# Design review: a minibinder against a RelE/ParE family toxin

The target, a type II toxin-antitoxin system RelE/ParE family toxin from Pasteurellaceae: MKNWSTNFIPKPVELSLRAQNNINAILDSVYQYTSFVSTPQKLMQEFTVAFERIGLLPKGGRLQDDGTRMTFCRHYRIIYKEFDDKIVIVTVVHSKRRYPQPE

The starting design, a 91-residue minibinder: SRKERLKRLLRILIPIAILIVAFLKARKNGDSSADAKLKKVKKAAKKASKTGSDLEKQMIATLQIQAEEGEDAEFFKEFIEDAKSLLKALE

Folding the sequences together gives this model.
Amino acid sequence: MKNWSTNFIPKPVELSLRAQNNINAILDSVYQYTSFVSTPQKLMQEFTVAFERIGLLPKGGRLQDDGTRMTFCRHYRIIYKEFDDKIVIVTVVHSKRRYPQPE
Amino acid sequence: SRKERLKRLLRILIPIAILIVAFLKARKNGDSSADAKLKKVKKAAKKASKTGSDLEKQMIATLQIQAEEGEDAEFFKEFIEDAKSLLKALE
Repeated sequence: MKNWSTNFIPKPVELSLRAQNNINAILDSVYQYTSFVSTPQKLMQEFTVAFERIGLLPKGGRLQDDGTRMTFCRHYRIIYKEFDDKIVIVTVVHSKRRYPQPE
Repeated sequence: SRKERLKRLLRILIPIAILIVAFLKARKNGDSSADAKLKKVKKAAKKASKTGSDLEKQMIATLQIQAEEGEDAEFFKEFIEDAKSLLKALE
């Protein structure tokens, strides 16, 4: 018996507390800057689509030295880690923020 | 279904990633054809995005950002291999 939906089930995607705080701060900043409720609503919708995409293709992001992966939504970097039974979104940051280079 | 959405996504992404590999190789070698190859990447991405779902549009844009952010051809070659293998397993 072949049941491809049973053999391929995308992993659930969870937001860490840090990622939740990152997203809330981003949405608040966008609302205060633009004063339009529709702007942060559209951005949150795009984050939601990005998390679905990560669940479908966990290996679509760049593997980083620390074992996390990185992908993008607009100008935001999404850092996530794949576990056996789930994917956790660790951090969401603006892509203009520069990470320290290893030395 | 989720299976059919994934198959469609992979069929869209594989050709674009192949074009990106050709571009990255030409750029690394200093080949004068690199600009023309980048135009092919952008044209294919634009065409696929016009008829794509929100998820497809995002992944197409992400591949282009990853190419711009300095991912080398090896990342895209591994992506293509994994995507083809997964597509075959879903069929």

The site ran from a target helix (Glu46 to Leu56), through a loop (Leu57 to Gly61), onto strands carrying Arg62, Phe72 and Arg77, with Phe8 at one edge. The binder met it with helices 1, 3 and 4.

Nothing was measured in the lab: all structures and outcomes were computed predictions. Each trial changed the parent, meaning the best design so far, and was compared with it.

## The target's glycine loop, helix and Phe8 edge

Trial 1 made F75Y in binder helix 4, where Phe75 had rested on the target's Gly61 and Arg62. The prediction was that the binder might well bind just as before. Tyr75 kept Arg62 and exchanged the Gly61 contact for a hydrogen bond to the Gly60 backbone, apparently an even trade.

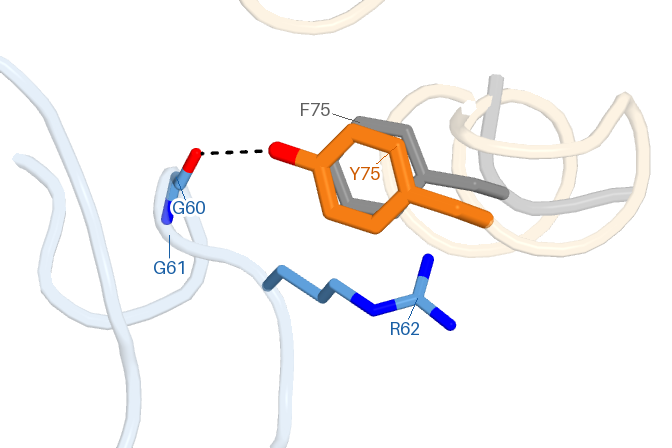
F75Y beside target Gly60, Gly61 and Arg62, with the old side chain gray, the new one orange and target residues blue. The close-ups each come from a single predicted structure, whose polar contacts are dashed; only those that persist from model to model count as bonds in the text.

Trial 2 made M59K in helix 3, where Met59 had packed against the target's Arg53. The variant was modelled as a severely compromised binder, and no reliable pose emerged. Methionine can lie along an arginine's hydrocarbon stem, whereas lysine probably brought two positive charges together.

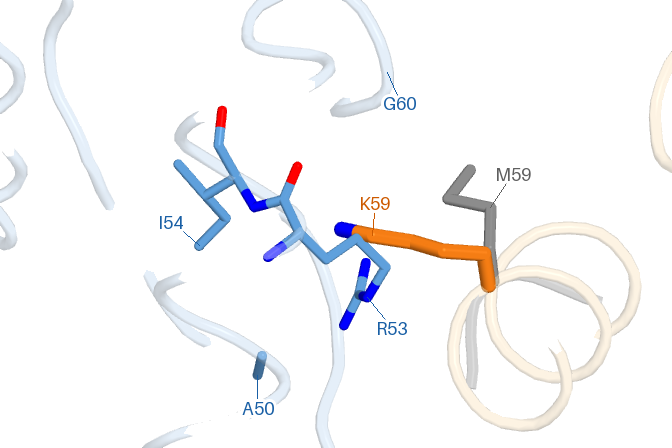
M59K, laid onto the parent's pose, with target Ala50, Arg53, Ile54 and Gly60.

Trial 3 combined K3L in helix 1 with Q58F in helix 3. Lys3 had made no lasting contact, while Gln58 had packed on the target's Val49 and Ala50 and hydrogen-bonded to Arg53 and the Glu46 backbone. Predicted affinity declined steeply from the parent's, and the complex could not be placed with confidence. Phenylalanine cannot make those hydrogen bonds, a plausible cause, though neither change was tested alone.

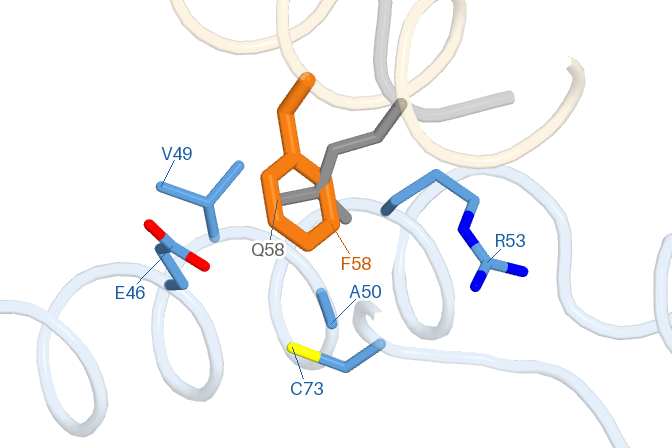
Q58F with target Glu46, Val49, Ala50, Arg53 and Cys73.

Trial 4 made Q58E, replacing the amide that had linked the target's Glu46 backbone and Arg53. From what the model said, this likely diminished binding. Glu58 kept the packing and formed a salt bridge with Arg53, but lost the backbone bond. A carboxylate has no hydrogen to donate to a carbonyl, and the new charge pair seemingly did not compensate.

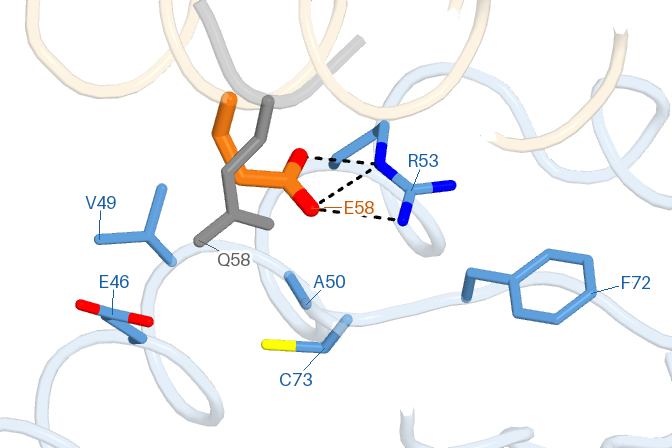
Q58E with target Glu46, Val49, Ala50, Arg53, Phe72 and Cys73.

Trial 5 paired L6M in helix 1 with L90W in helix 4. Both leucines had touched the target's Phe8. The predicted affinity was badly compromised. With no dependable pose, the cause stayed open, although a bulky tryptophan or a more flexible methionine could have disturbed the fit.

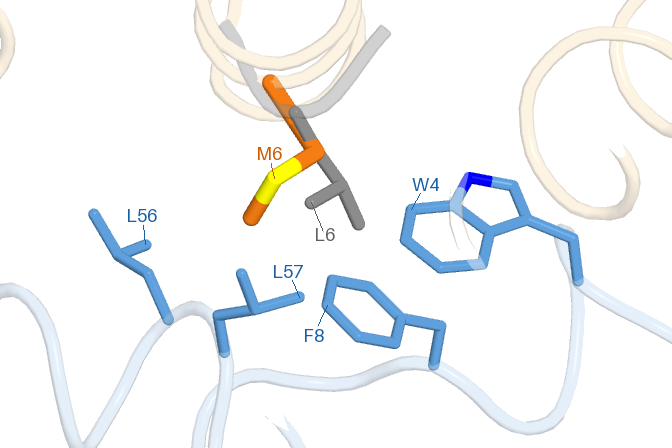
L6M with target Trp4, Phe8, Leu56 and Leu57.

## Around the target's Phe72, Arg62 and Arg53

Trial 6 combined I65Q in helix 3 with E71S in the following loop. Ile65 had packed on the target's Phe72, and Glu71 had formed a salt bridge with its Arg62. By prediction, the binder might well bind far more avidly. Gln65 retained Phe72 and added a hydrogen bond to the Arg74 backbone, while Ser71 hydrogen-bonded to Arg62. Binder Gln66 also gained a bond to the target's Met70 backbone. These backbone bonds may have secured helix 3, but the credit belonged to the two changes jointly. This design became the parent.

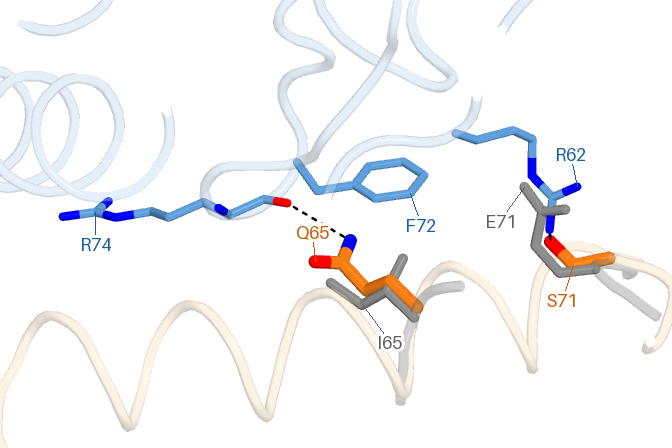
I65Q and E71S with target Arg62, Phe72 and Arg74.

Trial 7 made F75N and F76S in helix 4. Phe75 had covered the target's Gly61 and Arg62, while Phe76 had only grazed Arg62. The variant behaved in the model as a much poorer binder. Asn75 merely brushed the target's Arg62 and Leu63, and Ser76 made no stable contact. Removing both rings probably cost packing against the target, and perhaps within the binder.

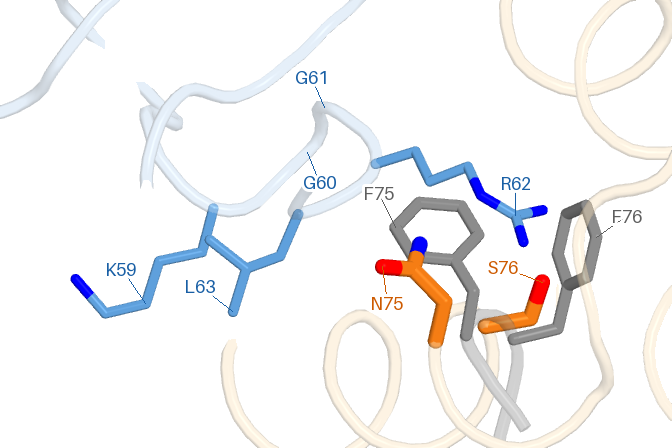
F75N and F76S with target Lys59, Gly60, Gly61, Arg62 and Leu63.

Trial 8 made Q58N. In this parent, Gln58 had hydrogen-bonded to the target's Arg53 and to the backbones of Glu46 and Ala50. Computed affinity fell far below the parent's. Asn58 still packed on Val49 and Ala50 and bonded to Arg53, but lost both backbone bonds. Together with Q58E, this suggested that the position needed both an amide and glutamine's reach.

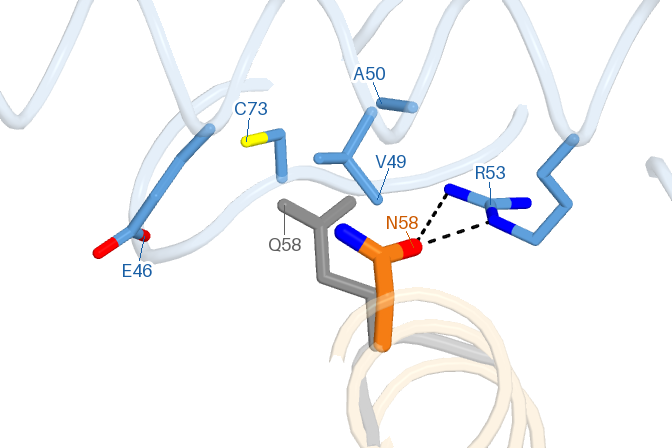
Q58N with target Glu46, Val49, Ala50, Arg53 and Cys73.

## The target's Leu57 loop and neighbouring strands

Trial 9 made L10V in helix 1, where Leu10 had leaned on the target's Leu57. The model indicated that this likely had little effect on binding. Val10 no longer held a contact, but binder Met59 now reached Leu57, which may have covered the loss.

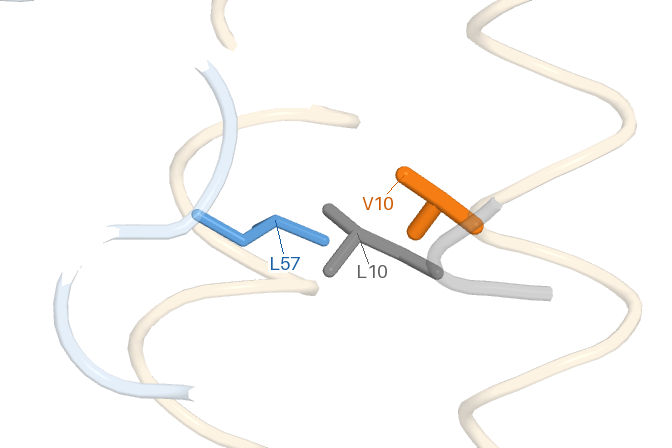
L10V with target Leu57.

Trial 10 combined Q65H in helix 3 with F79E in helix 4. Gln65 had engaged the target's Phe72 and Arg74 backbone, and Phe79 had lain on its Leu57 and Gly60. Expected affinity was heavily compromised, and the model settled on no convincing pose. A charge on that nonpolar patch could have been costly, as could losing the glutamine's backbone bond. The trial did not separate them.

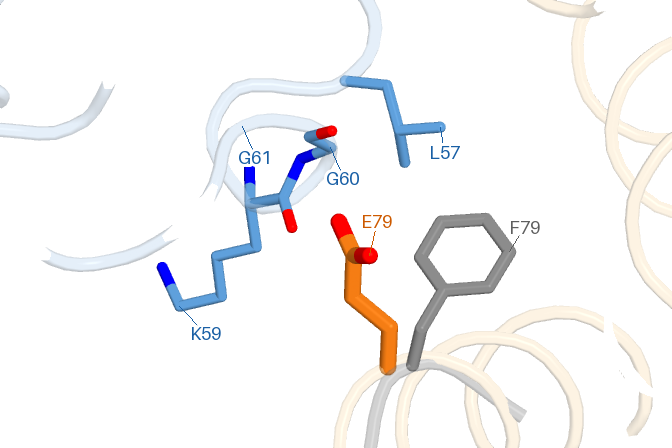
F79E, laid onto the parent's pose, with target Leu57, Lys59, Gly60 and Gly61.

Trial 11 made E69D in helix 3, where Glu69 had packed on the target's Phe72 and paired with Arg77. The forecast was that the binder might well bind much as before. Asp69 kept both contacts and added a salt bridge to the target's Arg62. Either acid seemed to suit this basic patch, and the extra bridge brought no evident benefit.

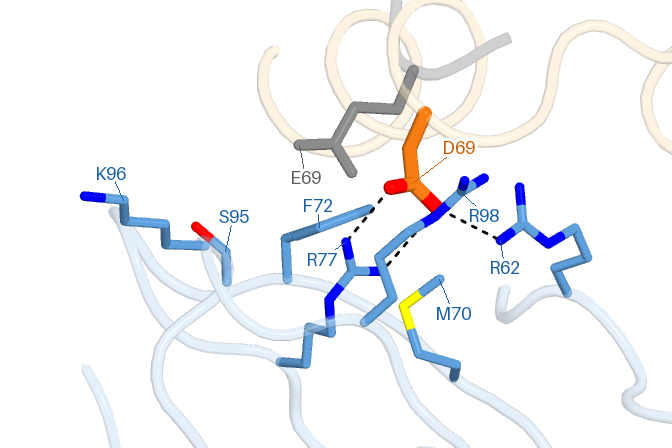
E69D with target Arg62, Met70, Phe72, Arg77, Ser95, Lys96 and Arg98.

Trial 12 made F79Y, adding a hydroxyl to the ring that had lain on the target's Leu57 and Gly60. The variant was modelled as an improved binder and became the parent. Tyr79 touched the same residues, so its own contacts did not explain the gain. Small shifts elsewhere may have contributed: binder Leu55 picked up the target's Val49, Met59 picked up Leu56, and Arg2 replaced Arg5 in the salt bridge to Glu52.

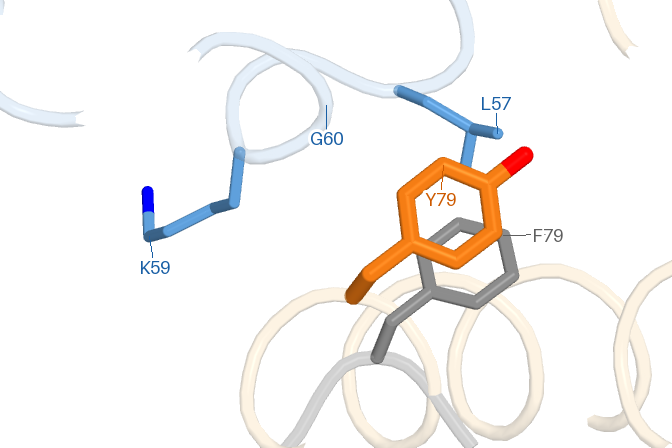
F79Y with target Leu57, Lys59 and Gly60.

Trial 13 made F75H and L90W in helix 4. Phe75 had spanned the target's Gly60, Gly61 and Arg62, and Leu90 had touched Phe8. Predicted affinity dropped sharply from the parent's. His75 bonded to the Gly60 backbone and still packed on Gly61 and Arg62, while Trp90 reached both Phe8 and Leu56. Binder Leu55 lost the target's Leu56, and binder Thr62 lost Phe72, hinting that helix 3 had shifted. L90W had now appeared in two large declines, but never alone.

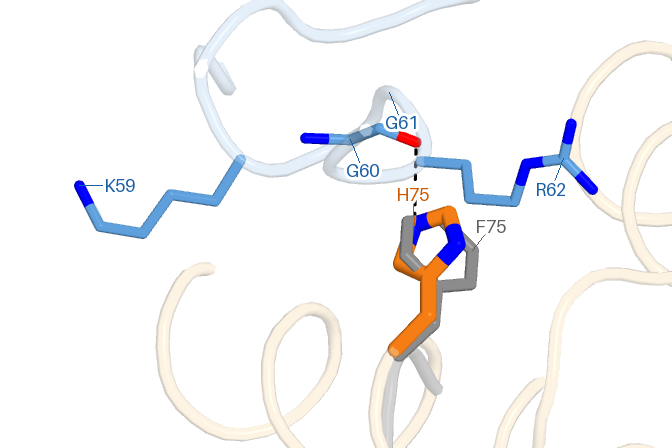
F75H with target Lys59, Gly60, Gly61 and Arg62.

Trial 14 combined M59G with Y79K. Met59 had packed on the target's Arg53, Leu56 and Leu57, and Tyr79 on Leu57 and Gly60. According to the model, the pair likely diminished binding greatly. Gly59 scarcely reached Arg53. Lys79 bonded to the target's Lys59 backbone but sat near the like charge of its Arg69. Lost packing, charge repulsion and glycine's tendency to loosen helices could all have contributed.

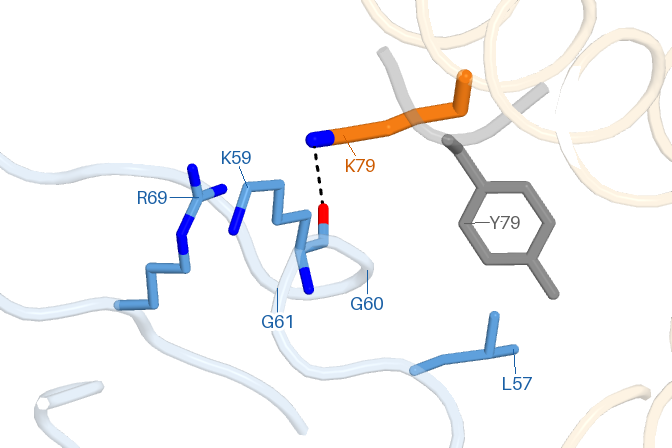
Y79K with target Leu57, Lys59, Gly60, Gly61 and Arg69.

## Around the target's Leu56

Trial 15 made L55Q in helix 3, where Leu55 had nestled among the target's Val49, Arg53 and Leu56. The computed affinity was severely compromised, with no trustworthy pose. A polar amide was probably a poor match for a patch made largely of hydrocarbon.

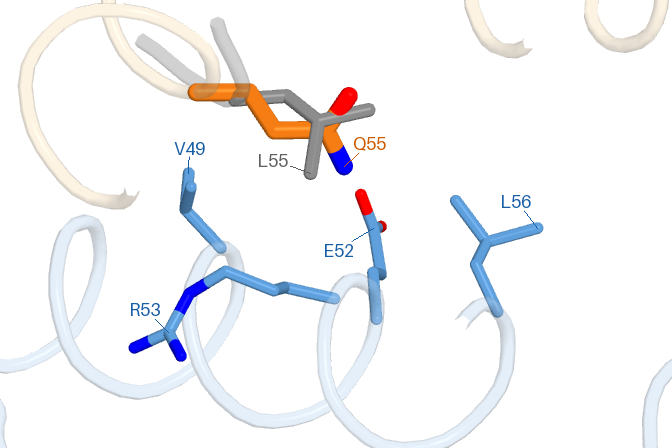
L55Q with target Val49, Glu52, Arg53 and Leu56.

Trial 16 made L6F in helix 1, where Leu6 had packed on the target's Leu56. The prediction was that the binder might well bind less avidly. Phe6 touched Phe8 as well as Leu56, but binder Arg2 lost its bridge to Glu52, and binder Met59 and Glu78 lost contacts with the target's loop. The larger ring may have nudged its neighbours out of place.

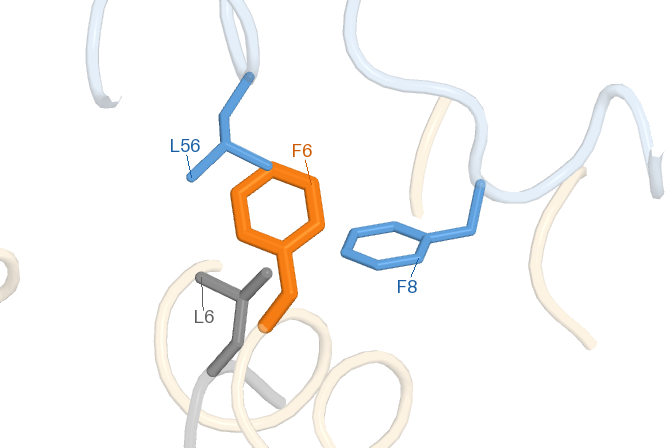
L6F with target Phe8 and Leu56.

Trial 17 combined L6F with T62S in helix 3. Leu6 had touched the target's Leu56, and binder Thr62 had packed on Arg53 and Phe72. The variant behaved in the model as a weaker binder. Phe6 again reached Phe8, while Ser62, lacking threonine's methyl, traded its packing for a hydrogen bond to Arg53. Since L6F alone had also fallen short, the serine had no clear effect of its own.

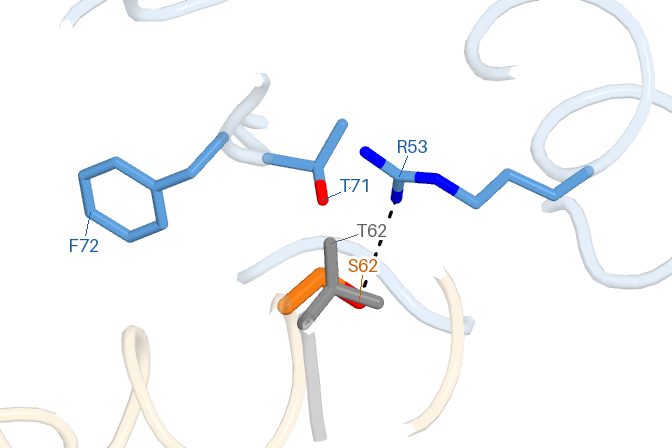
T62S with target Arg53, Thr71 and Phe72.

Trial 18 combined L6F with E69D. Leu6 had rested on the target's Leu56, while Glu69 had contacted Phe72 and Arg77 and bonded through its backbone to Arg62. Predicted affinity showed no real departure from the parent's. Asp69 bridged both arginines, and Phe6 touched only Leu56. The aspartate may have offset the phenylalanine's cost, or the ring may have been less disruptive away from Phe8. The Arg2 bridge was missing here too, so its loss alone did not explain the other L6F results.

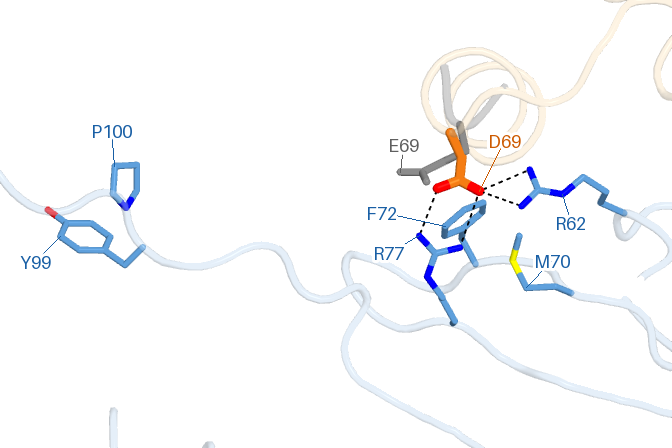
E69D with target Arg62, Met70, Phe72, Arg77, Tyr99 and Pro100.

## The whole interface

The best design came from trial 12 and carried I65Q, E71S and F79Y. It was predicted to bind far better than the start, with a confidently modelled interface.

Its sequence: SRKERLKRLLRILIPIAILIVAFLKARKNGDSSADAKLKKVKKAAKKASKTGSDLEKQMIATLQQQAEEGSDAEFFKEYIEDAKSLLKALE

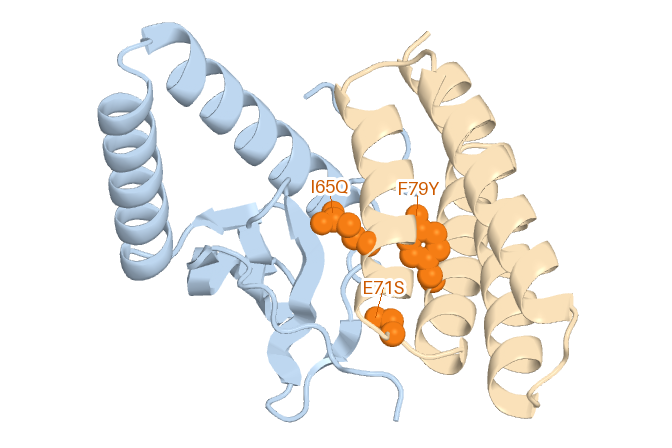
The final complex, with the target pale blue, the binder pale orange and side chains that differ from the start as orange spheres.

The predictions favored a helix 3 that combined nonpolar packing with hydrogen bonds to the target's backbone. Against the target's helix, that meant Leu55 and Met59 on the patch around Arg53 and Leu56, and Gln58 reaching the Glu46 backbone. Near the target's Phe72, it meant Gln65 and Gln66 bonding to backbone, with either acid at binder position 69 facing Arg77. Gln65 was favored only as tested, together with Ser71, which held no steady contact in the final model.

Along the target's glycine loop, the predictions favored aromatic rings: Phe or Tyr at binder position 75, and Tyr over Phe at 79. Leucines at binder positions 6 and 90 remained the best-supported choices near Leu56 and Phe8, while position 10 tolerated valine.

The predictions argued most clearly against a polar residue at binder position 55, a positive charge at 59, and a shorter or acidic residue at 58. Charges at 79, loss of phenylalanine at 75 to Asn or His, and tryptophan at 90 were suspect, but were seen only in combinations. An added salt bridge or a larger side chain did not by itself raise predicted affinity.